Substitutions in a minibinder against an Actinomycetes DUF2231 domain-containing protein

The target is a DUF2231 domain-containing protein from Actinomycetes.

Target sequence: MADKNMFLRTMRRLGESERLDPAVRAAGPLADKLVADRRLRSFFSGEATGIPPHGIATDVPFGAWFMAIFLDLFRDDGTRRAATRLVALGVVAAAPTGITGWAQWARADRATRRIGVVHAAANLTATLIFLASWVARTRDRHRLGVRLARAGGAVAIVGGFLGGHMRSRRTP

Starting binder sequence: GIDLSDPSDRRLFEAVLILGRLIQANQYLPFMIERARNAPGGEDEDVVREAVRREYLHFLFHQ

Predicted starting complex, target first:
Amino acid sequence: MADKNMFLRTMRRLGESERLDPAVRAAGPLADKLVADRRLRSFFSGEATGIPPHGIATDVPFGAWFMAIFLDLFRDDGTRRAATRLVALGVVAAAPTGITGWAQWARADRATRRIGVVHAAANLTATLIFLASWVARTRDRHRLGVRLARAGGAVAIVGGFLGGHMRSRRTP
Amino acid sequence: GIDLSDPSDRRLFEAVLILGRLIQANQYLPFMIERARNAPGGEDEDVVREAVRREYLHFLFHQ
Repeated sequence: MADKNMFLRTMRRLGESERLDPAVRAAGPLADKLVADRRLRSFFSGEATGIPPHGIATDVPFGAWFMAIFLDLFRDDGTRRAATRLVALGVVAAAPTGITGWAQWARADRATRRIGVVHAAANLTATLIFLASWVARTRDRHRLGVRLARAGGAVAIVGGFLGGHMRSRRTP
Repeated sequence: GIDLSDPSDRRLFEAVLILGRLIQANQYLPFMIERARNAPGGEDEDVVREAVRREYLHFLFHQ
């Protein structure tokens, strides 16, 4: 059995799992607090503009974090400083990315919302790990910062595939 | 931080955006294939290939 087939089956089952319904119900009030005004929710979801801002915003954390992971292969001080700046960029960009994501989530069907809470949990976890990486790097603990970034990247990869699953359900 | 008035920082930010888009395009690819196979005409491999190619390039270039 190919890994892709088992992977796709697991992703489909995630949207069908009623065990996620308590988390979906808990996330509703949180999403409402983050985007309280209906006009703001329509704007951040892209409904008002026709442009999907979450899909565009995610380029920044993914690009910055994985470029930092690539730069961590090099030992010179300039490259290490650049990697630290990129980790910080991704962490800062994760906030608007998250807000636009919750605005989209609020409009999604139940199966997509189930996938979305797992996606959000993975991305929050990745963001916290990259924040810890940034702290380690600013405290002259470069090796720890690199290890944390690699762990955060692995979690972000999981979040990215979950995001792709959500996107496949939203686009015709 | 990044200063977009600095040409070196602007090129870096552009590279970040391109890399992020490319990573996600490849993560999304299995779902593009699955959707094309489940759509009308999805039993025809040429139809699937063209639909996936069109969606992938559209995603990659923001079309």

All structures and binding outcomes here come from computation, not from experiment.

The first mutant of the starting design is G20E + R21E + Q27E, all in the binder's first helix. Gly20 lies close to target Asp59, Phe62 and Gly63, Arg21 forms a salt bridge with target Asp59, and Gln27 hydrogen-bonds to the backbone of target Ile157. The mutant is predicted to underperform its parent by a wide margin and is dropped. It has no reliable bound structure, but the added acids probably repel target Asp59, and position 20 may lack room for a side chain.

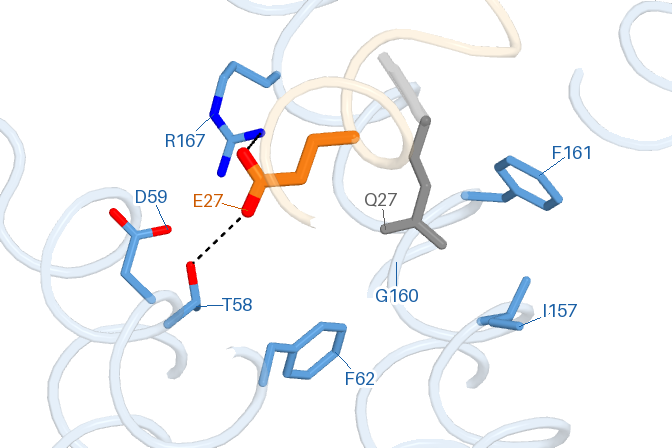
Q27E near target Phe62, Ile157 and Phe161, with the old side chain gray, the new one orange and target residues blue. These views use one predicted model apiece and draw its polar contacts as dashes; the text goes by what most predictions agree on, which may be fewer bonds.

In L17E + Y28R + F59Q, the original Leu17 grazes target Asp59 and Val60, Tyr28 lies across target Gly163, Gly164 and Arg167, and Phe59, in the second helix, also meets that arginine. The predicted binding outlook is strongly negative. No dependable complex emerges, possibly because like charges are brought together: Glu17 near target Asp59, and Arg28 near target Arg167.

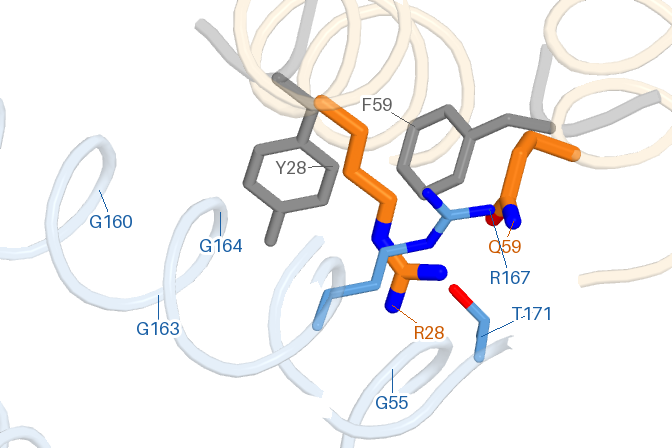
Y28R + F59Q laid onto the parent's pose, near target Gly163, Gly164 and Arg167.

L19Q + Y28A + P30M replaces the same tyrosine, along with Leu19, which rests against target Gly63 and Met67, and Pro30, which skims target Leu8. Predicted affinity is much lower. The binder cannot be placed with certainty. A polar group at 19 and the missing ring at 28 plausibly remove too much nonpolar contact.

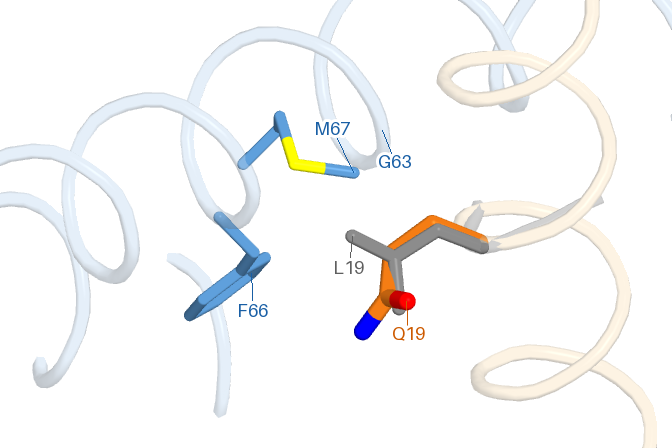
L19Q beside target Gly63, Phe66 and Met67.

I23L + Y28W changes Ile23, which touches target Phe62 and Phe66, and the ring lying over target Gly163, Gly164 and Arg167. Computed binding is weaker than the parent's. Trp28 keeps those partners and adds a hydrogen bond to the backbone of target Gly160, while Leu23 loses target Phe62. Isoleucine's branching may fit the aromatic pair better, although the bulkier tryptophan could also carry a cost.

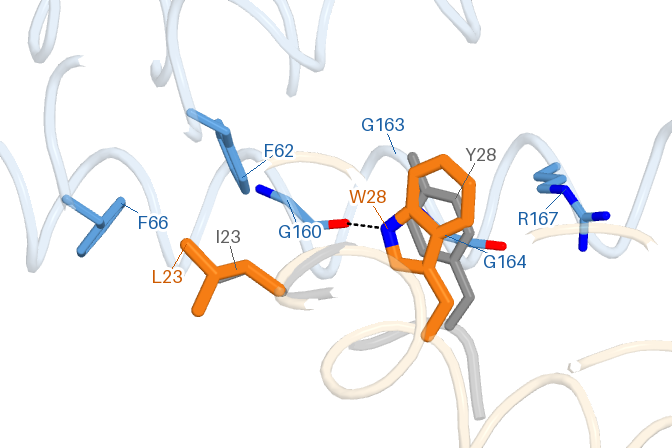
I23L + Y28W with target Phe62, Phe66, Gly160 and Arg167.

L17N + R21M alters Leu17, at the edge of target Val60, and Arg21, which pairs with target Asp59 and hydrogen-bonds to the backbone of target Gly55. This mutant is expected to bind far worse than the parent. It finds no convincing placement. Methionine can supply neither of arginine's polar interactions, a likely cause that cannot be separated from the change at 17.

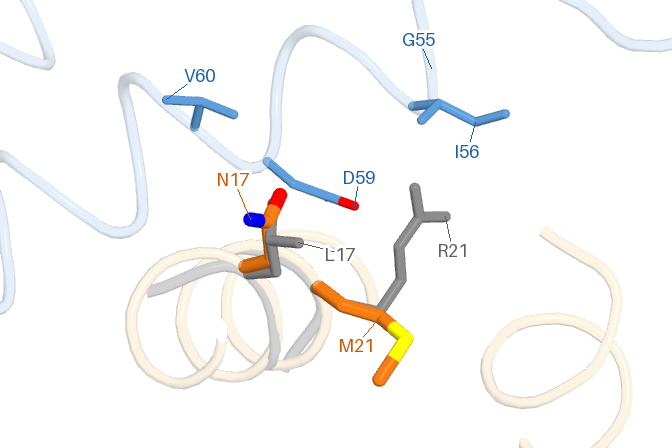
L17N + R21M with target Gly55, Asp59 and Val60.

L19I + Y28Q revisits the leucine on target Gly63 and Met67 and the tyrosine on target Gly163, Gly164 and Arg167. The pair destabilizes the modelled complex. Ile19 retains both partners, but Gln28 reaches only the arginine, and binder Gln24 shifts away from target Phe62. Glycines leave a helix surface flat and exposed, and a ring probably covers it better than a flexible amide does.

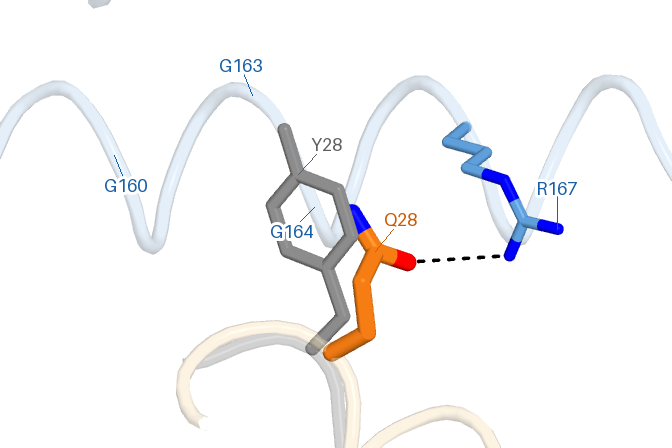
Y28Q opposite target Gly163, Gly164 and Arg167.

In L12F + F31L + R35K, the original Leu12 brushes target Met67 and Leu86. Phe31 sits among target Phe7, Leu8, Met11, Phe161, Gly164, His165 and Ser168, and Arg35 hydrogen-bonds to the target backbone at Ser168 and Thr171. The mutant is predicted to underperform the parent. Phe12 settles on target Leu86 and Lys35 moves to target Pro172, but Leu31 keeps only target Phe7 and Gly164. An underfilled pocket at 31 is the likeliest explanation.

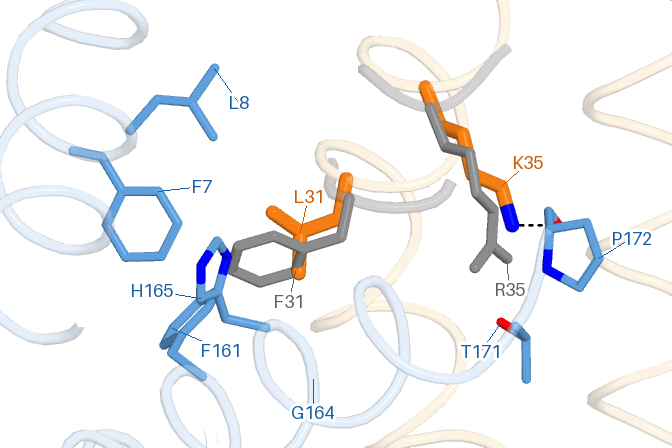
F31L + R35K with target Phe7, Gly164, His165 and Pro172.

E55D + F59W changes two second-helix residues that engage target Arg167, Glu55 through a salt bridge and Phe59 through its ring. The computed outlook for binding is negative. Trp59 still meets the arginine, but Asp55 makes no lasting contact, presumably because it is one carbon shorter. Binder Arg21 also loses its hydrogen bond to target Gly55.

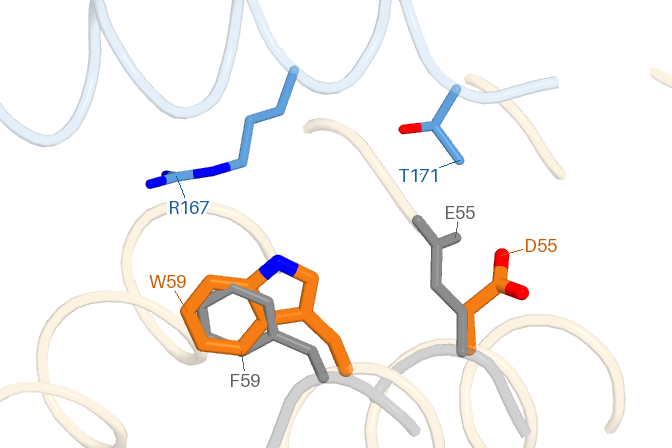
E55D + F59W near target Arg167 and Thr171.

V16P + I23R + Q27H replaces Val16, which sits against target Gly63, Ala64 and Met67, Ile23 on target Phe62 and Phe66, and Gln27 by target Ile157, Gly160 and Phe161. Expected affinity falls sharply. With no trustworthy structure, the reasons are conjecture: proline may distort the first helix, and arginine puts a charge on a nonpolar patch.

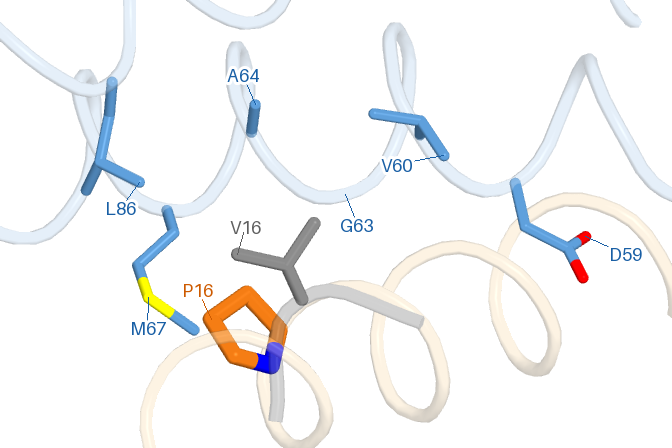
V16P laid onto the parent's pose, near target Gly63, Ala64 and Met67.

F13Y + L17M + M32G alters Phe13, which contacts target Val60 and Leu89, and two marginal residues, Leu17 near target Asp59 and Met32 near target Arg167. Predicted binding is greatly weakened. Met17 gains contact with target Asp59 and Val60, but Tyr13 disengages, and binder Glu55 loses its salt bridge. The hydroxyl may suit the nonpolar site poorly, and glycine may loosen the helix.

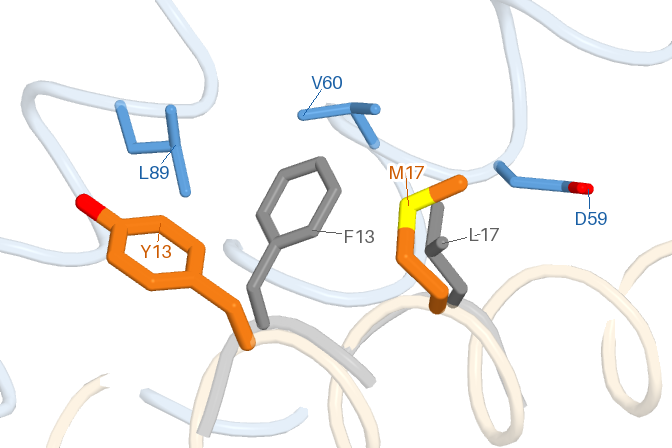
F13Y + L17M with target Asp59, Val60 and Leu89.

L17G + I23R changes the leucine bordering target Asp59 and Val60 and the isoleucine on target Phe62 and Phe66. The prediction is for far worse binding than the parent's. No credible bound arrangement appears. Both mutants with Arg23 behave this way, suggesting that the aromatic patch rejects a charge, though each also carries a helix-weakening residue.

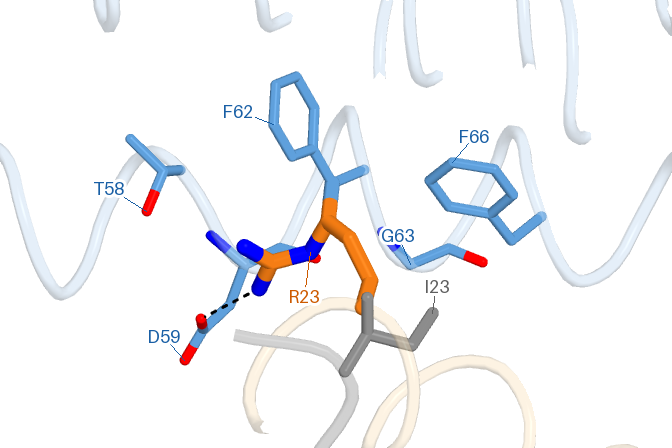
I23R beside target Phe62 and Phe66.

Q27L + M32V + R35I replaces Gln27 and Arg35, which hydrogen-bond to the target backbone at Ile157 and at Ser168 and Thr171 respectively, plus Met32 on the fringe of target Arg167. The modelled complex is about as stable as before, and the parent stays. Leu27 lies against target Ile157, Gly160 and Phe161, Ile35 meets target Ser168, and Val32 has no steady partner. Nonpolar contact may make up for the lost hydrogen bonds.

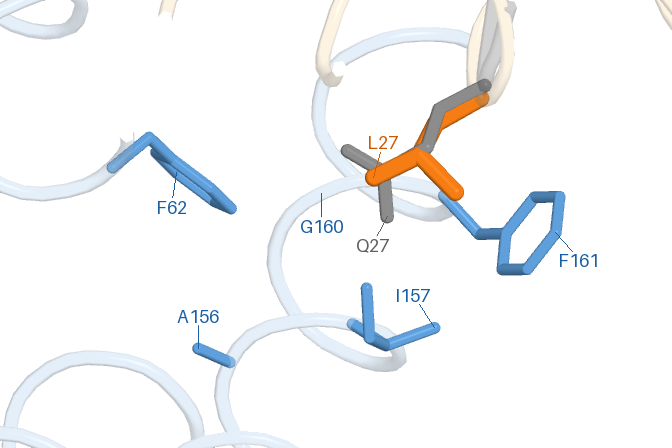
Q27L with target Ile157, Gly160 and Phe161.

V16L + Q27F + R35E changes those same two hydrogen-bonding residues, together with Val16 on target Gly63, Ala64 and Met67. The mutant is predicted to fall far short of the parent. Phe27 reaches target Phe62 as well as Ile157, Gly160 and Phe161. However, Leu16 leaves target Gly63 and Ala64 for Leu86, and Glu35 hardly engages. Leucine may be too large for its site, and glutamate cannot donate arginine's hydrogen bonds.

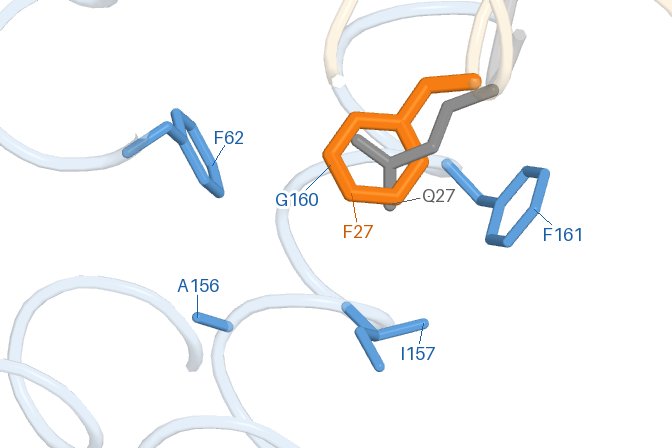
Q27F with target Phe62, Ile157, Gly160 and Phe161.

G1L + Q27F pairs the same replacement of Gln27, beside target Ile157, with a change at the N-terminal Gly1, whose backbone hydrogen-bonds to target Arg85. The predicted outlook is positive, and this mutant becomes the parent. Leu1 keeps the hydrogen bond and adds contact with target Ala88, Leu89 and Val92, while Phe27 again spans target Phe62, Ile157, Gly160 and Phe161. Both probably bury more nonpolar surface, though neither is tested alone. The contrast suggests that the previous loss involves V16L, R35E or both.

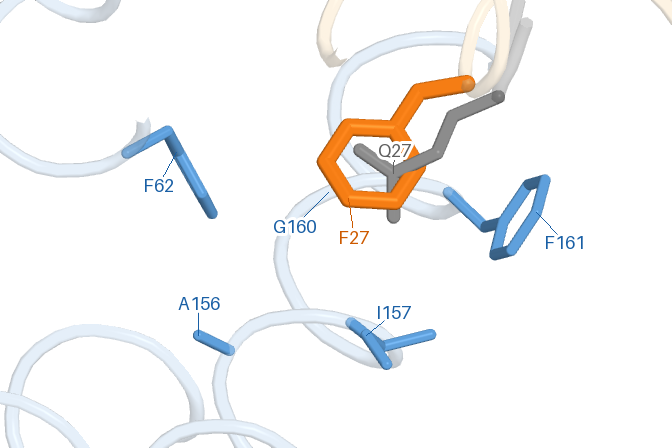
Q27F among target Phe62, Ala156, Ile157 and Phe161.

A15F + Q24N + R49E is built on this new parent, where Ala15 just reaches target Met67, Gln24 hydrogen-bonds to target Thr58, and Arg49 has no stable contact. Computed binding is essentially unchanged, and the mutant is not kept. Asn24 bonds to target Thr58 and Asp59, while Phe15 and Glu49 add no contacts. Any gain may be offset as binder Arg21 loses target Gly55 and binder Leu1 loses target Val92.

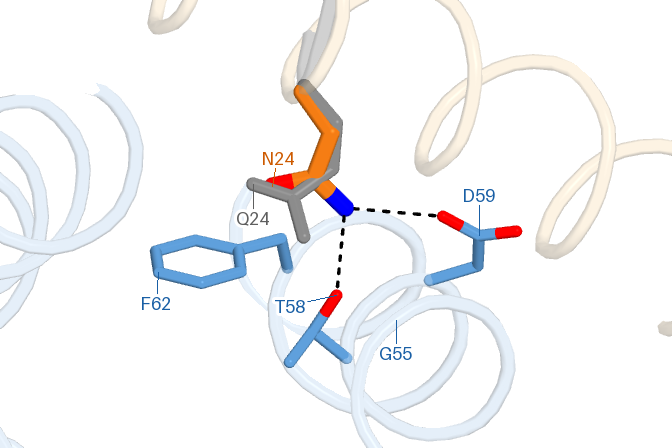
Q24N near target Gly55, Thr58 and Asp59.

Y28W + E34L + F59E replaces Tyr28 and Phe59, the rings against target Arg167, and Glu34, which touches target Leu8 and forms a salt bridge with target Arg12. Modelled affinity is far lower. Trp28 extends to target Thr171 and Glu59 pairs with target Arg167, but Leu34 retains only target Leu8. The new salt bridge apparently does not repay the loss of the old one and of the ring at 59, and tryptophan may again be a liability.

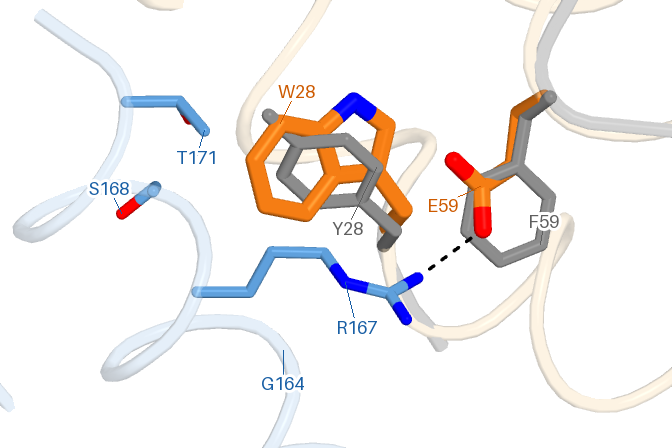
Y28W + F59E with target Gly164, Arg167, Ser168 and Thr171.

D6N + Q24N + H58R changes Gln24, the partner of target Thr58, and two residues without lasting target contact, Asp6 in a loop and His58 in the second helix. This mutant is expected to bind better and becomes the parent. Asn24 hydrogen-bonds to target Asp59, while Asn6 and Arg58 stay unengaged. Since Q24N also occurs in a neutral mutant, the contacts do not fully explain the gain. A more positive net charge may contribute.

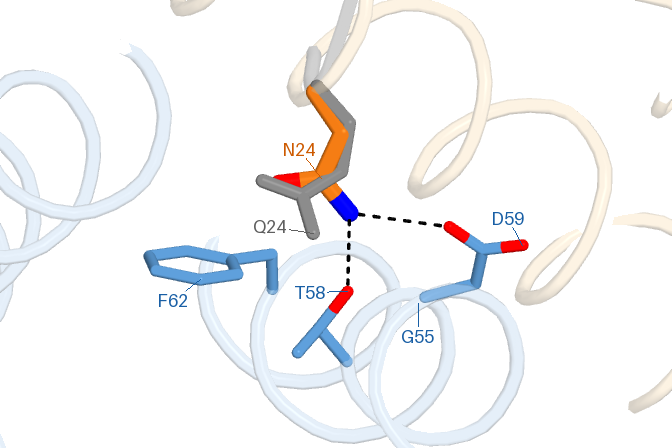
Q24N beside target Thr58, Asp59 and Phe62.

L1I + V16A + F27N alters Leu1 on target Arg85, Ala88, Leu89 and Val92, Val16 on target Val60, Gly63, Ala64 and Met67, and Phe27 on target Phe62, Ile157, Gly160 and Phe161. The combination strongly destabilizes the predicted complex and is discarded. Ile1 only grazes target Arg85, Ala16 keeps just target Gly63, and Asn27 loses target Phe62 and Ile157. Thinner nonpolar contact across these sites is the probable cause.

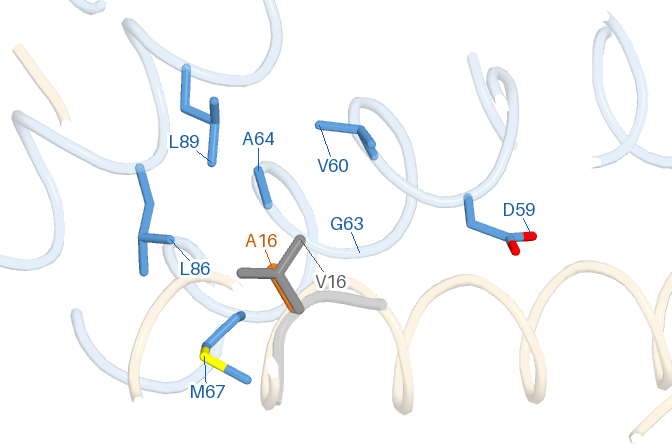
V16A with target Val60, Gly63, Ala64 and Met67.

The best design overall carries G1L + D6N + Q24N + Q27F + H58R. It is predicted to bind far better than the starting design, with a confidently modelled interface.

Final binder sequence: LIDLSNPSDRRLFEAVLILGRLINANFYLPFMIERARNAPGGEDEDVVREAVRREYLRFLFHQ

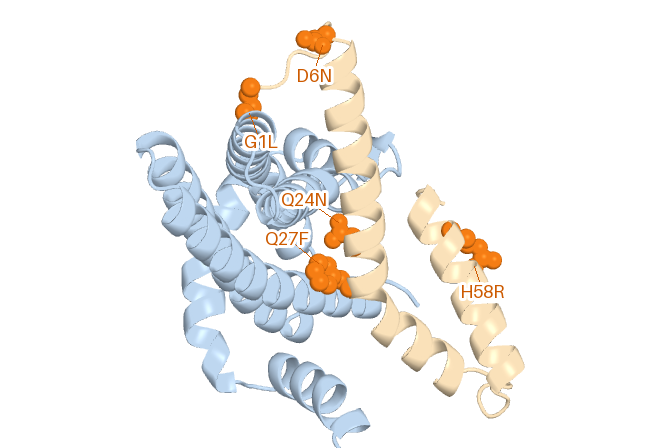
The final complex, with the target pale blue, the binder pale orange and side chains that differ from the start as orange spheres.

Against this target, the predictions favor a long helix with a mostly nonpolar face. Binder Leu1 and Phe13 cover the area around target Leu89, and Leu19 lies against target Met67. Ile23 and Phe27 meet target Phe62 and its aromatic neighbors, Tyr28 covers target Gly164, and Phe31 fills the pocket between target Phe7 and His165. Size appears to matter at position 16, where valine sits against target Gly63 and Ala64 more fully than alanine or leucine does.

The favored polar residues complement the target's charges: binder Arg21 and Asn24 at target Asp59, and binder Glu34 at target Arg12. In the second helix, the predictions favor keeping Glu55 and Phe59 near target Arg167. They disfavor acids near target Asp59, a charge at 23, smaller or nonaromatic residues at 28 and 31, tryptophan at 28, and new proline or glycine in the first helix. Every mutant combines substitutions, so each of these single-position preferences remains an inference.